# Editing a minibinder against an SHS2 domain-containing protein

The starting design was a 90-residue minibinder that laid two helices and the loop between them against an SHS2 domain-containing protein. All structures and binding effects here were computed rather than measured.

Target, possibly a single domain: MVKGFFRRKVDTVLGVDINEAGIKLVELGRSASGYTVQGYATQALPARAVVDGTLLDLEGIGLALQQALSRLHTSARQAAIAVSGSSVITRVIEMEAGLSDDEMASMILMEADQYIPYPLEEMALDFQVRGPSAADPKRVEVLLAACLKEQVEAREAVLALAGLVPRVVDVEGFALARASSQDFASFTPGRRVDGAQWAVDAQGMGVACGLALRSFAG

Starting binder: MDREDRRQLLQALRALFRLADEWRALRDSGGSGRRRSIFFRSDKKSFRRLFEILARIALRAIARETSDPEEIEAARRFLEDLYDRVLDAD

The binder's first helix set Q11, A15 and R18 against the target's A160, L161 and G163. On its second helix, L50, L54 and I57 covered target A157, L161 and L58, flanked by salt bridges from R49 to target E153 and R60 to target E59. The loop contributed I38, F39 and F40. Each variant was built on the best design so far, the incumbent.

## 1. I38R

The prediction was that I38R strengthened binding greatly. Loop residue I38 had rested on target L109, whereas arginine found no steady partner. The binder shifted, bringing F39 onto target V169, F40 onto P166 and Q8 onto E59, so the benefit probably came from repositioning. This became the incumbent.

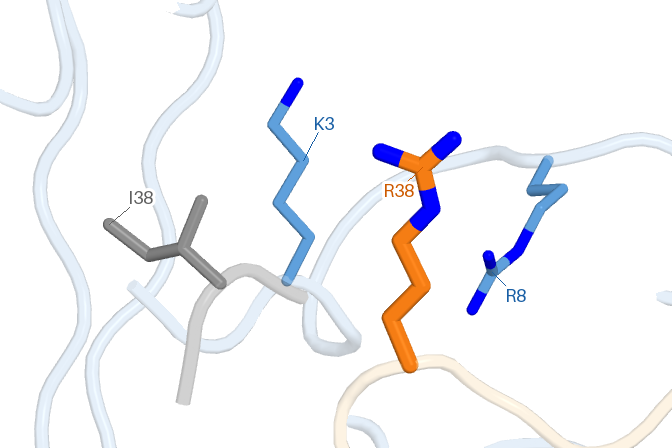
I38R near target K3 and R8, old binder overlaid on the new pose, with the old side chain gray, the new orange and target residues blue. Each close-up shows one of several predicted models, with close polar atoms joined by dashes; the text counts only contacts that most of the models share.

## 2. R35F

The R35F variant was predicted to engage the target less strongly than the incumbent did. R35, in the loop, had hydrogen-bonded through its backbone to target R167, while phenylalanine made no lasting contact. Losing that bond may explain the drop, and the edit was discarded.

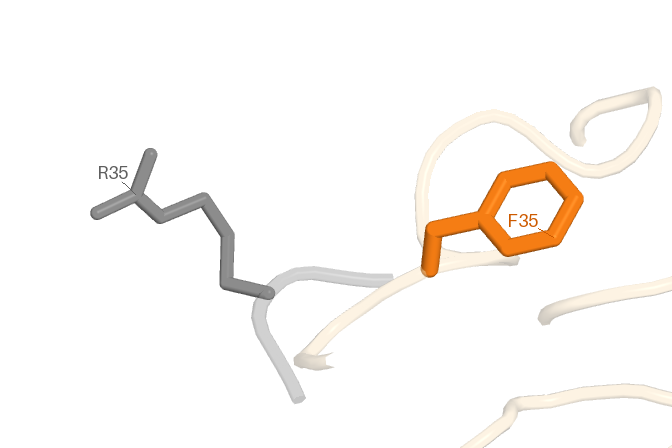
R35F, old binder overlaid on the new pose, with no target residue close enough to draw.

## 3. Q8Y/F39L

With Q8Y/F39L, the binder was expected to bind far less avidly. First-helix Q8 had lain against target E59 and L63, and loop F39 against A124, L125 and V169. The discarded variant had no reliable pose, and neither edit could be singled out.

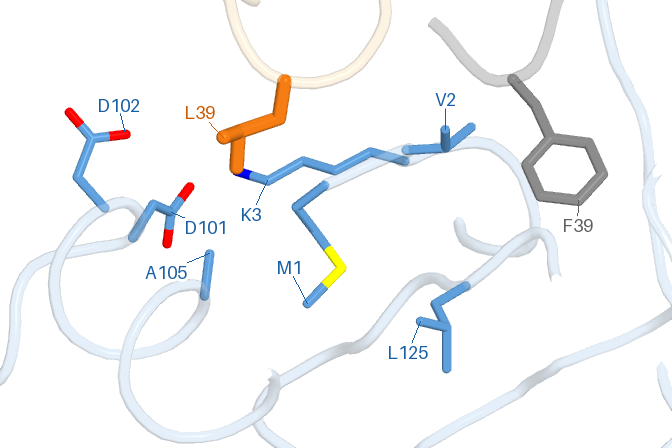
F39L overlaid on the earlier pose, near target D101, A105 and L125.

## 4. R18K/L54M

The R18K/L54M variant's predicted grip was much looser than before. R18 had hydrogen-bonded to the target's A160 backbone, and L54 had covered A157 and L161. Lysine is shorter than arginine and methionine more flexible than leucine, but with no dependable pose the cause stayed unclear. Both edits were dropped.

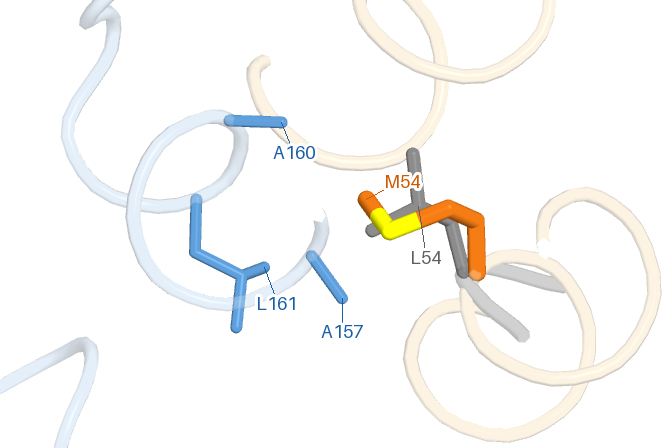
L54M beside target A157, A160 and L161.

## 5. E4T/Q11R/F40Y

E4T/Q11R/F40Y was computed to weaken binding sharply. E4 had touched target L63, Q11 had hydrogen-bonded to the backbone of G62, L63 and L161, and F40 had sat among V152, P166 and V169. Adding charge or a hydroxyl at these largely nonpolar sites may have been costly, though no trustworthy pose emerged. The incumbent stayed.

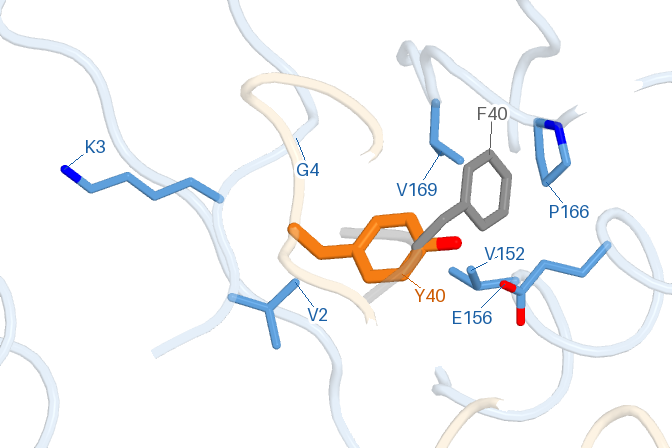
F40Y overlaid on the earlier pose, near target V152, E156, P166 and V169.

## 6. Q8L/Q11M/S42R

The Q8L/Q11M/S42R variant engaged the target more strongly in the model. L8 kept glutamine's contacts with target E59 and L63, while M11 traded hydrogen bonds for packing against L63, Q66 and L161. Loop R42 only grazed target V165 and P166, and binder R64 gained a salt bridge to E59. Greasier side chains plausibly suited the target's leucines, although no edit was isolated. All three were carried forward.

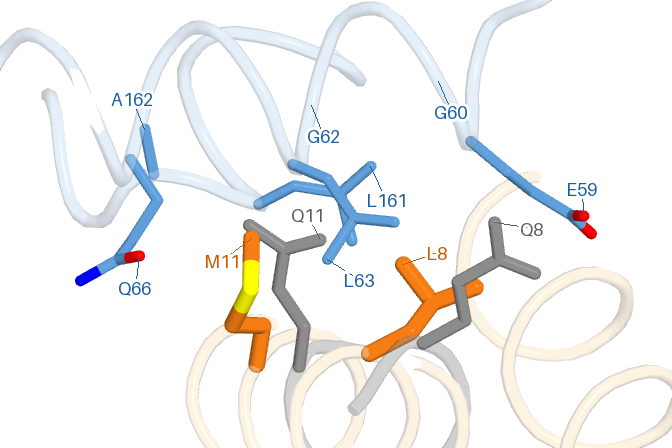
Q8L and Q11M against target E59, L63, Q66 and L161.

## 7. A12Y

With A12Y, the binder was expected to bind much less avidly. First-helix A12 had only brushed target L161, whereas tyrosine packed against it and hydrogen-bonded to E59. These added contacts did not explain the loss, though the ring may have crowded the site. Alanine stayed.

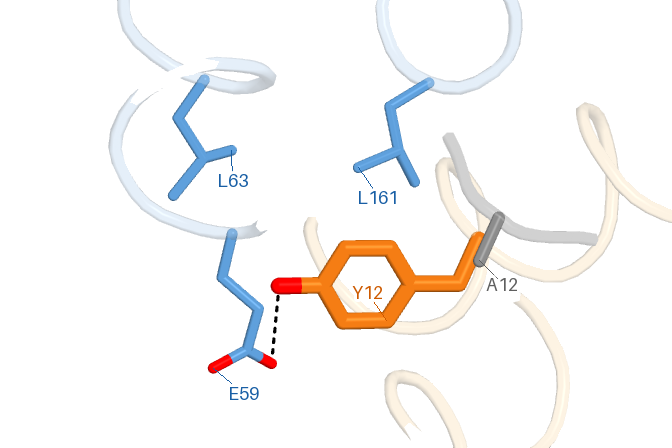
A12Y near target E59, L63 and L161.

## 8. F39N

The F39N variant's modelled grip was about as tight as before. F39 had packed against target A124, A145 and V169, while the small, polar asparagine merely skimmed V168 and R214. The ring thus seemed dispensable in this pose, but the incumbent stood.

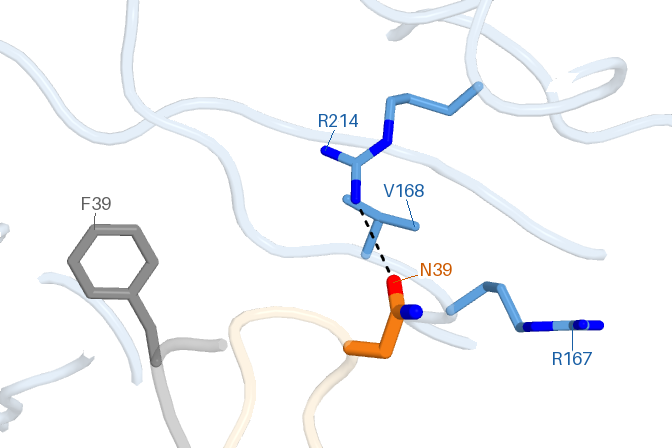
F39N near target R167, V168 and R214, old binder overlaid on the new pose.

## 9. S37D/F39L

The prediction was that S37D/F39L weakened binding severely. Loop S37 had lightly touched target D126 and R167 through V169, and F39 had met A124, A145 and V169. Aspartate might have been repelled by target D126, but no reliable pose was available to confirm this. The pair was dropped.

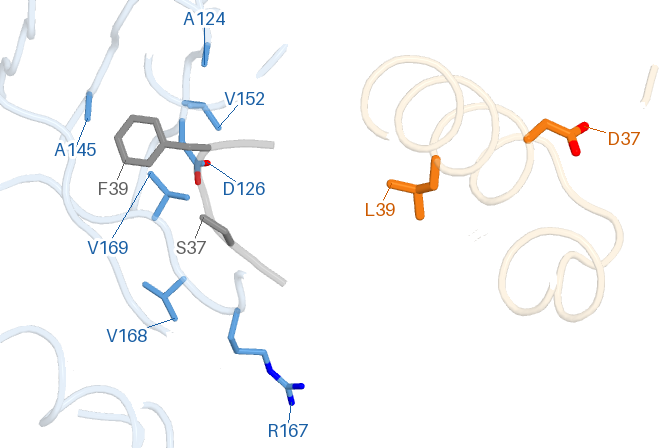
S37D and F39L overlaid on the earlier pose, near target A124, D126, R167 and V169.

## 10. L8Y/M11Q

The L8Y/M11Q variant was computed to engage the target far less strongly. It replaced both hydrophobic residues over target L63 and gave no convincing pose. Earlier incumbents had tolerated Q11, whereas Y8 had now lost twice, making tyrosine the likelier, though unproven, culprit. Neither edit was kept.

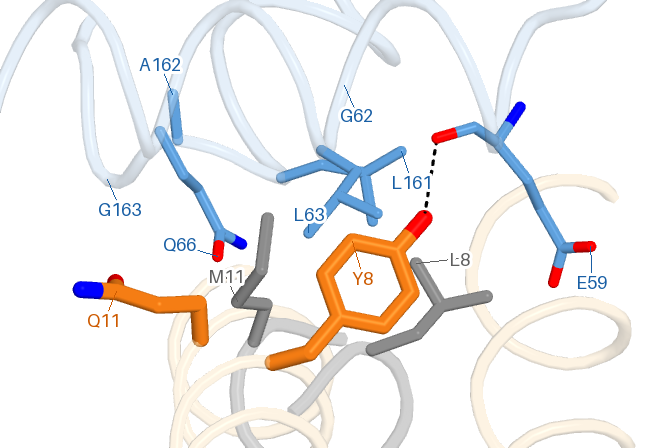
L8Y and M11Q near target E59, L63, Q66 and L161.

## 11. R7L/I53R

With R7L/I53R, the binder was expected to bind much as before. L7 rested on target L63 as arginine had. On the second helix, R53 exchanged isoleucine's contacts with target E153 and A157 for packing on A154 and a salt bridge to E150. Gains and losses may have cancelled, and the incumbent remained.

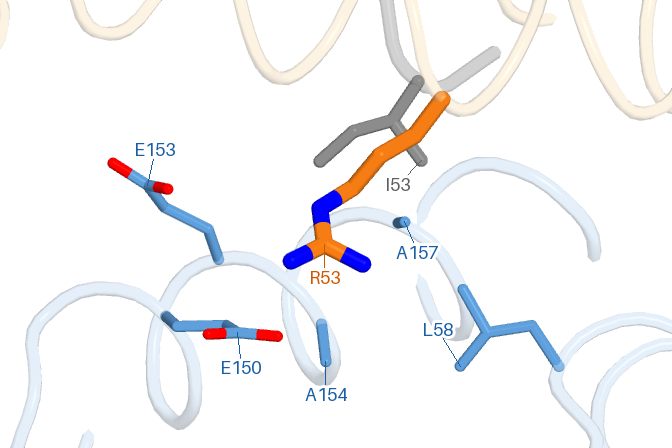
I53R near target E150, E153, A154 and A157.

## 12. R35F

This time, the R35F variant's predicted grip was essentially unchanged. In the current incumbent, R35 no longer held target R167, so there was apparently nothing to lose, and phenylalanine found no partner either. Arginine stayed.

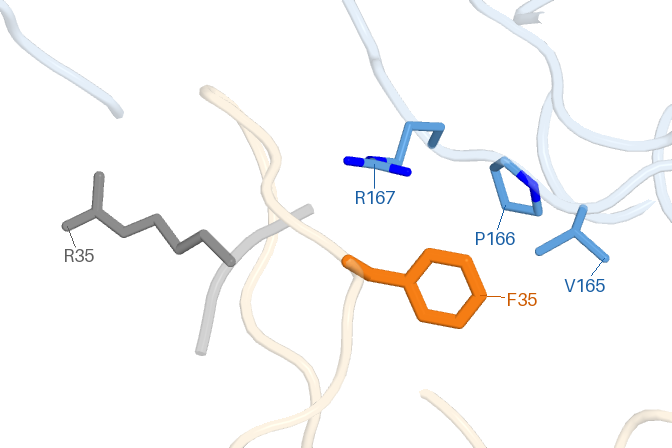
R35F near target V165, P166 and R167, old binder overlaid on the new pose.

## 13. R36K/I57V

R36K/I57V left computed binding about the same. Loop K36 lost arginine's faint contact with target R167, and the shorter V57 kept E59 but no longer reached L161. Those contacts seemed to matter little, and the edits were not adopted.

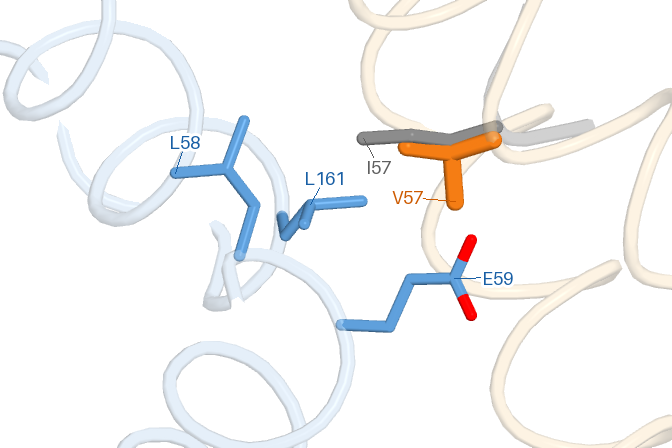
I57V near target L58, E59 and L161.

## 14. R36L

The R36L variant engaged the modelled target about as strongly as the incumbent did. Arginine had only grazed target R167, and leucine made similarly light contacts there and with E156, P166 and V168. Position 36 looked peripheral, and R36 remained.

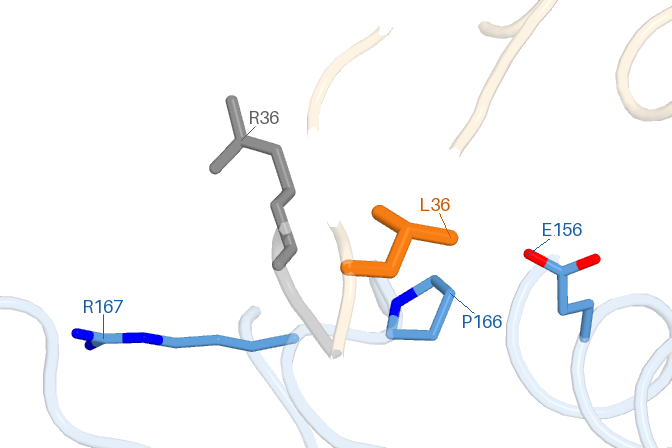
R36L near target E156, P166 and R167.

## 15. R18I/L50V

With R18I/L50V, the binder was expected to bind more avidly. I18 replaced a hydrogen bond to the target's A160 backbone with packing on G163, and V50 lay against E153 and A157 where leucine had met E156 and A157. The binder shifted, setting E22 on target V165 and adding hydrogen bonds from S37 to D126 and S46 to E153. The smaller side chains may have allowed a better fit, and together they made the new incumbent.

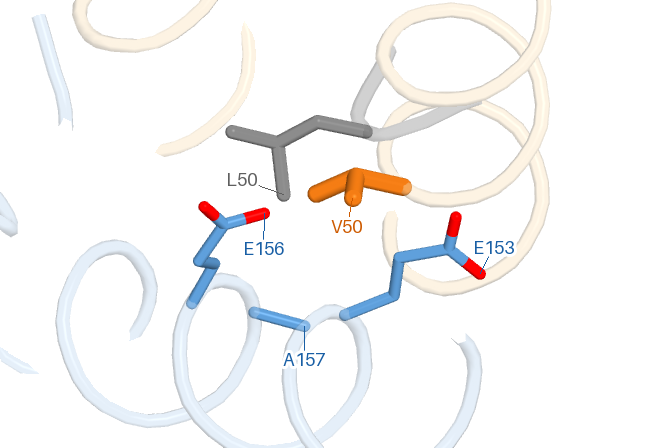
L50V against target E153, E156 and A157.

## 16. F39L/L54Y

The F39L/L54Y variant's predicted grip was far looser. L39 kept target A105, L109 and L125 but lost phenylalanine's contacts with I108, D126 and F127. Y54 still covered A157 and L161, yet the binder moved, and I18, E22 and S37 lost their partners. The bulky ring may have displaced the helices, although it was not tested alone. The incumbent held.

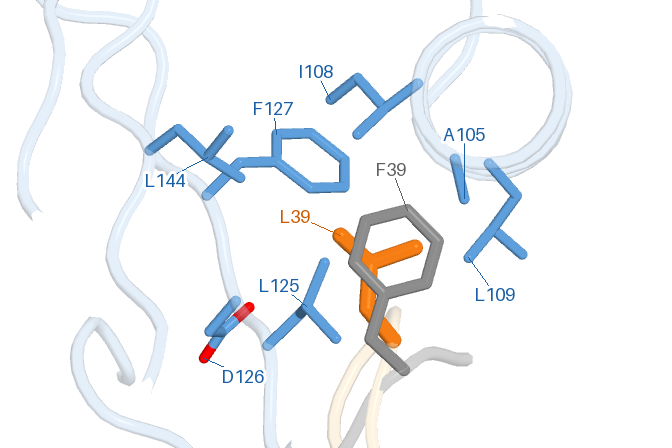
F39L near target A105, I108, L109, L125 and F127.

## 17. F39L/L82Y

The prediction was that F39L/L82Y strengthened binding. L39 settled on target A124, L125 and D126, leaving phenylalanine's contacts around L109, while binder R38 gained a salt bridge and backbone hydrogen bond to D126. Third-helix position 82 had no steady target contact before or after, so a loop rearrangement seemed the likelier cause, without excluding an indirect effect of Y82. Both edits were kept, suggesting that earlier losses involving F39L reflected its partner edits or the surrounding design.

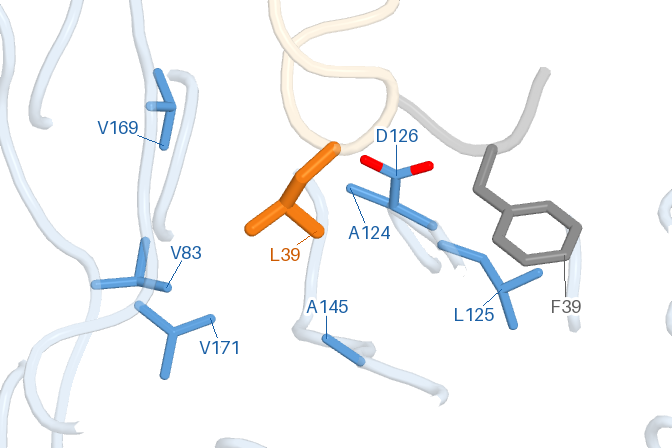
F39L near target A124, L125, D126 and V169, old binder overlaid on the new pose.

## What this target wants

The best design overall carried Q8L/Q11M/R18I/I38R/F39L/S42R/L50V/L82Y. It had a confidently modelled interface and far better predicted binding than the start.

Final binder: MDREDRRLLLMALRALFILADEWRALRDSGGSGRRRSRLFRRDKKSFRRVFEILARIALRAIARETSDPEEIEAARRFLEDYYDRVLDAD

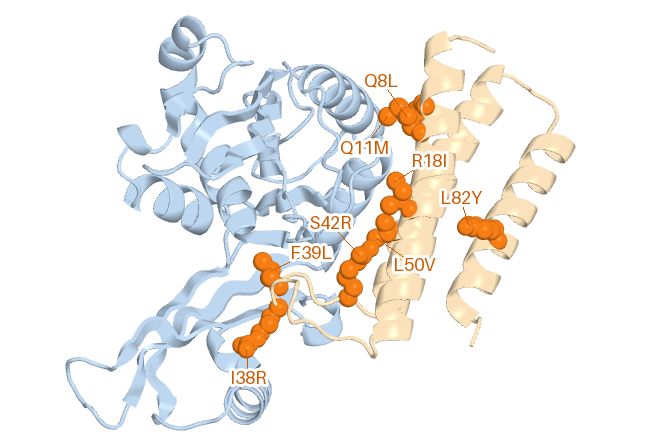
The final complex, target pale blue and binder pale orange, with side chains changed from the start as orange spheres.

The predictions favored a compact, nonpolar face on the binder's helices: L8 and M11 over target L63, A15 and I18 along A160 to G163, and V50 and L54 over A157 and L161. Around it, they favored arginines facing target acids, with R42 at E156, R49 at E153, and R60 and R64 at E59, though these pairings were not tested individually.

In the binder's loop, they favored R38 at target D101 and D126, and F40 on P166 and V169. Leucine suited position 39 in the final setting, while positions 35 and 36 offered no gain.

The clearest thing to avoid was tyrosine at binder position 12. Tyrosine at 8 or 40, arginine at 11, aspartate at 37, and methionine or tyrosine at 54 were also suspect, but appeared only alongside other edits.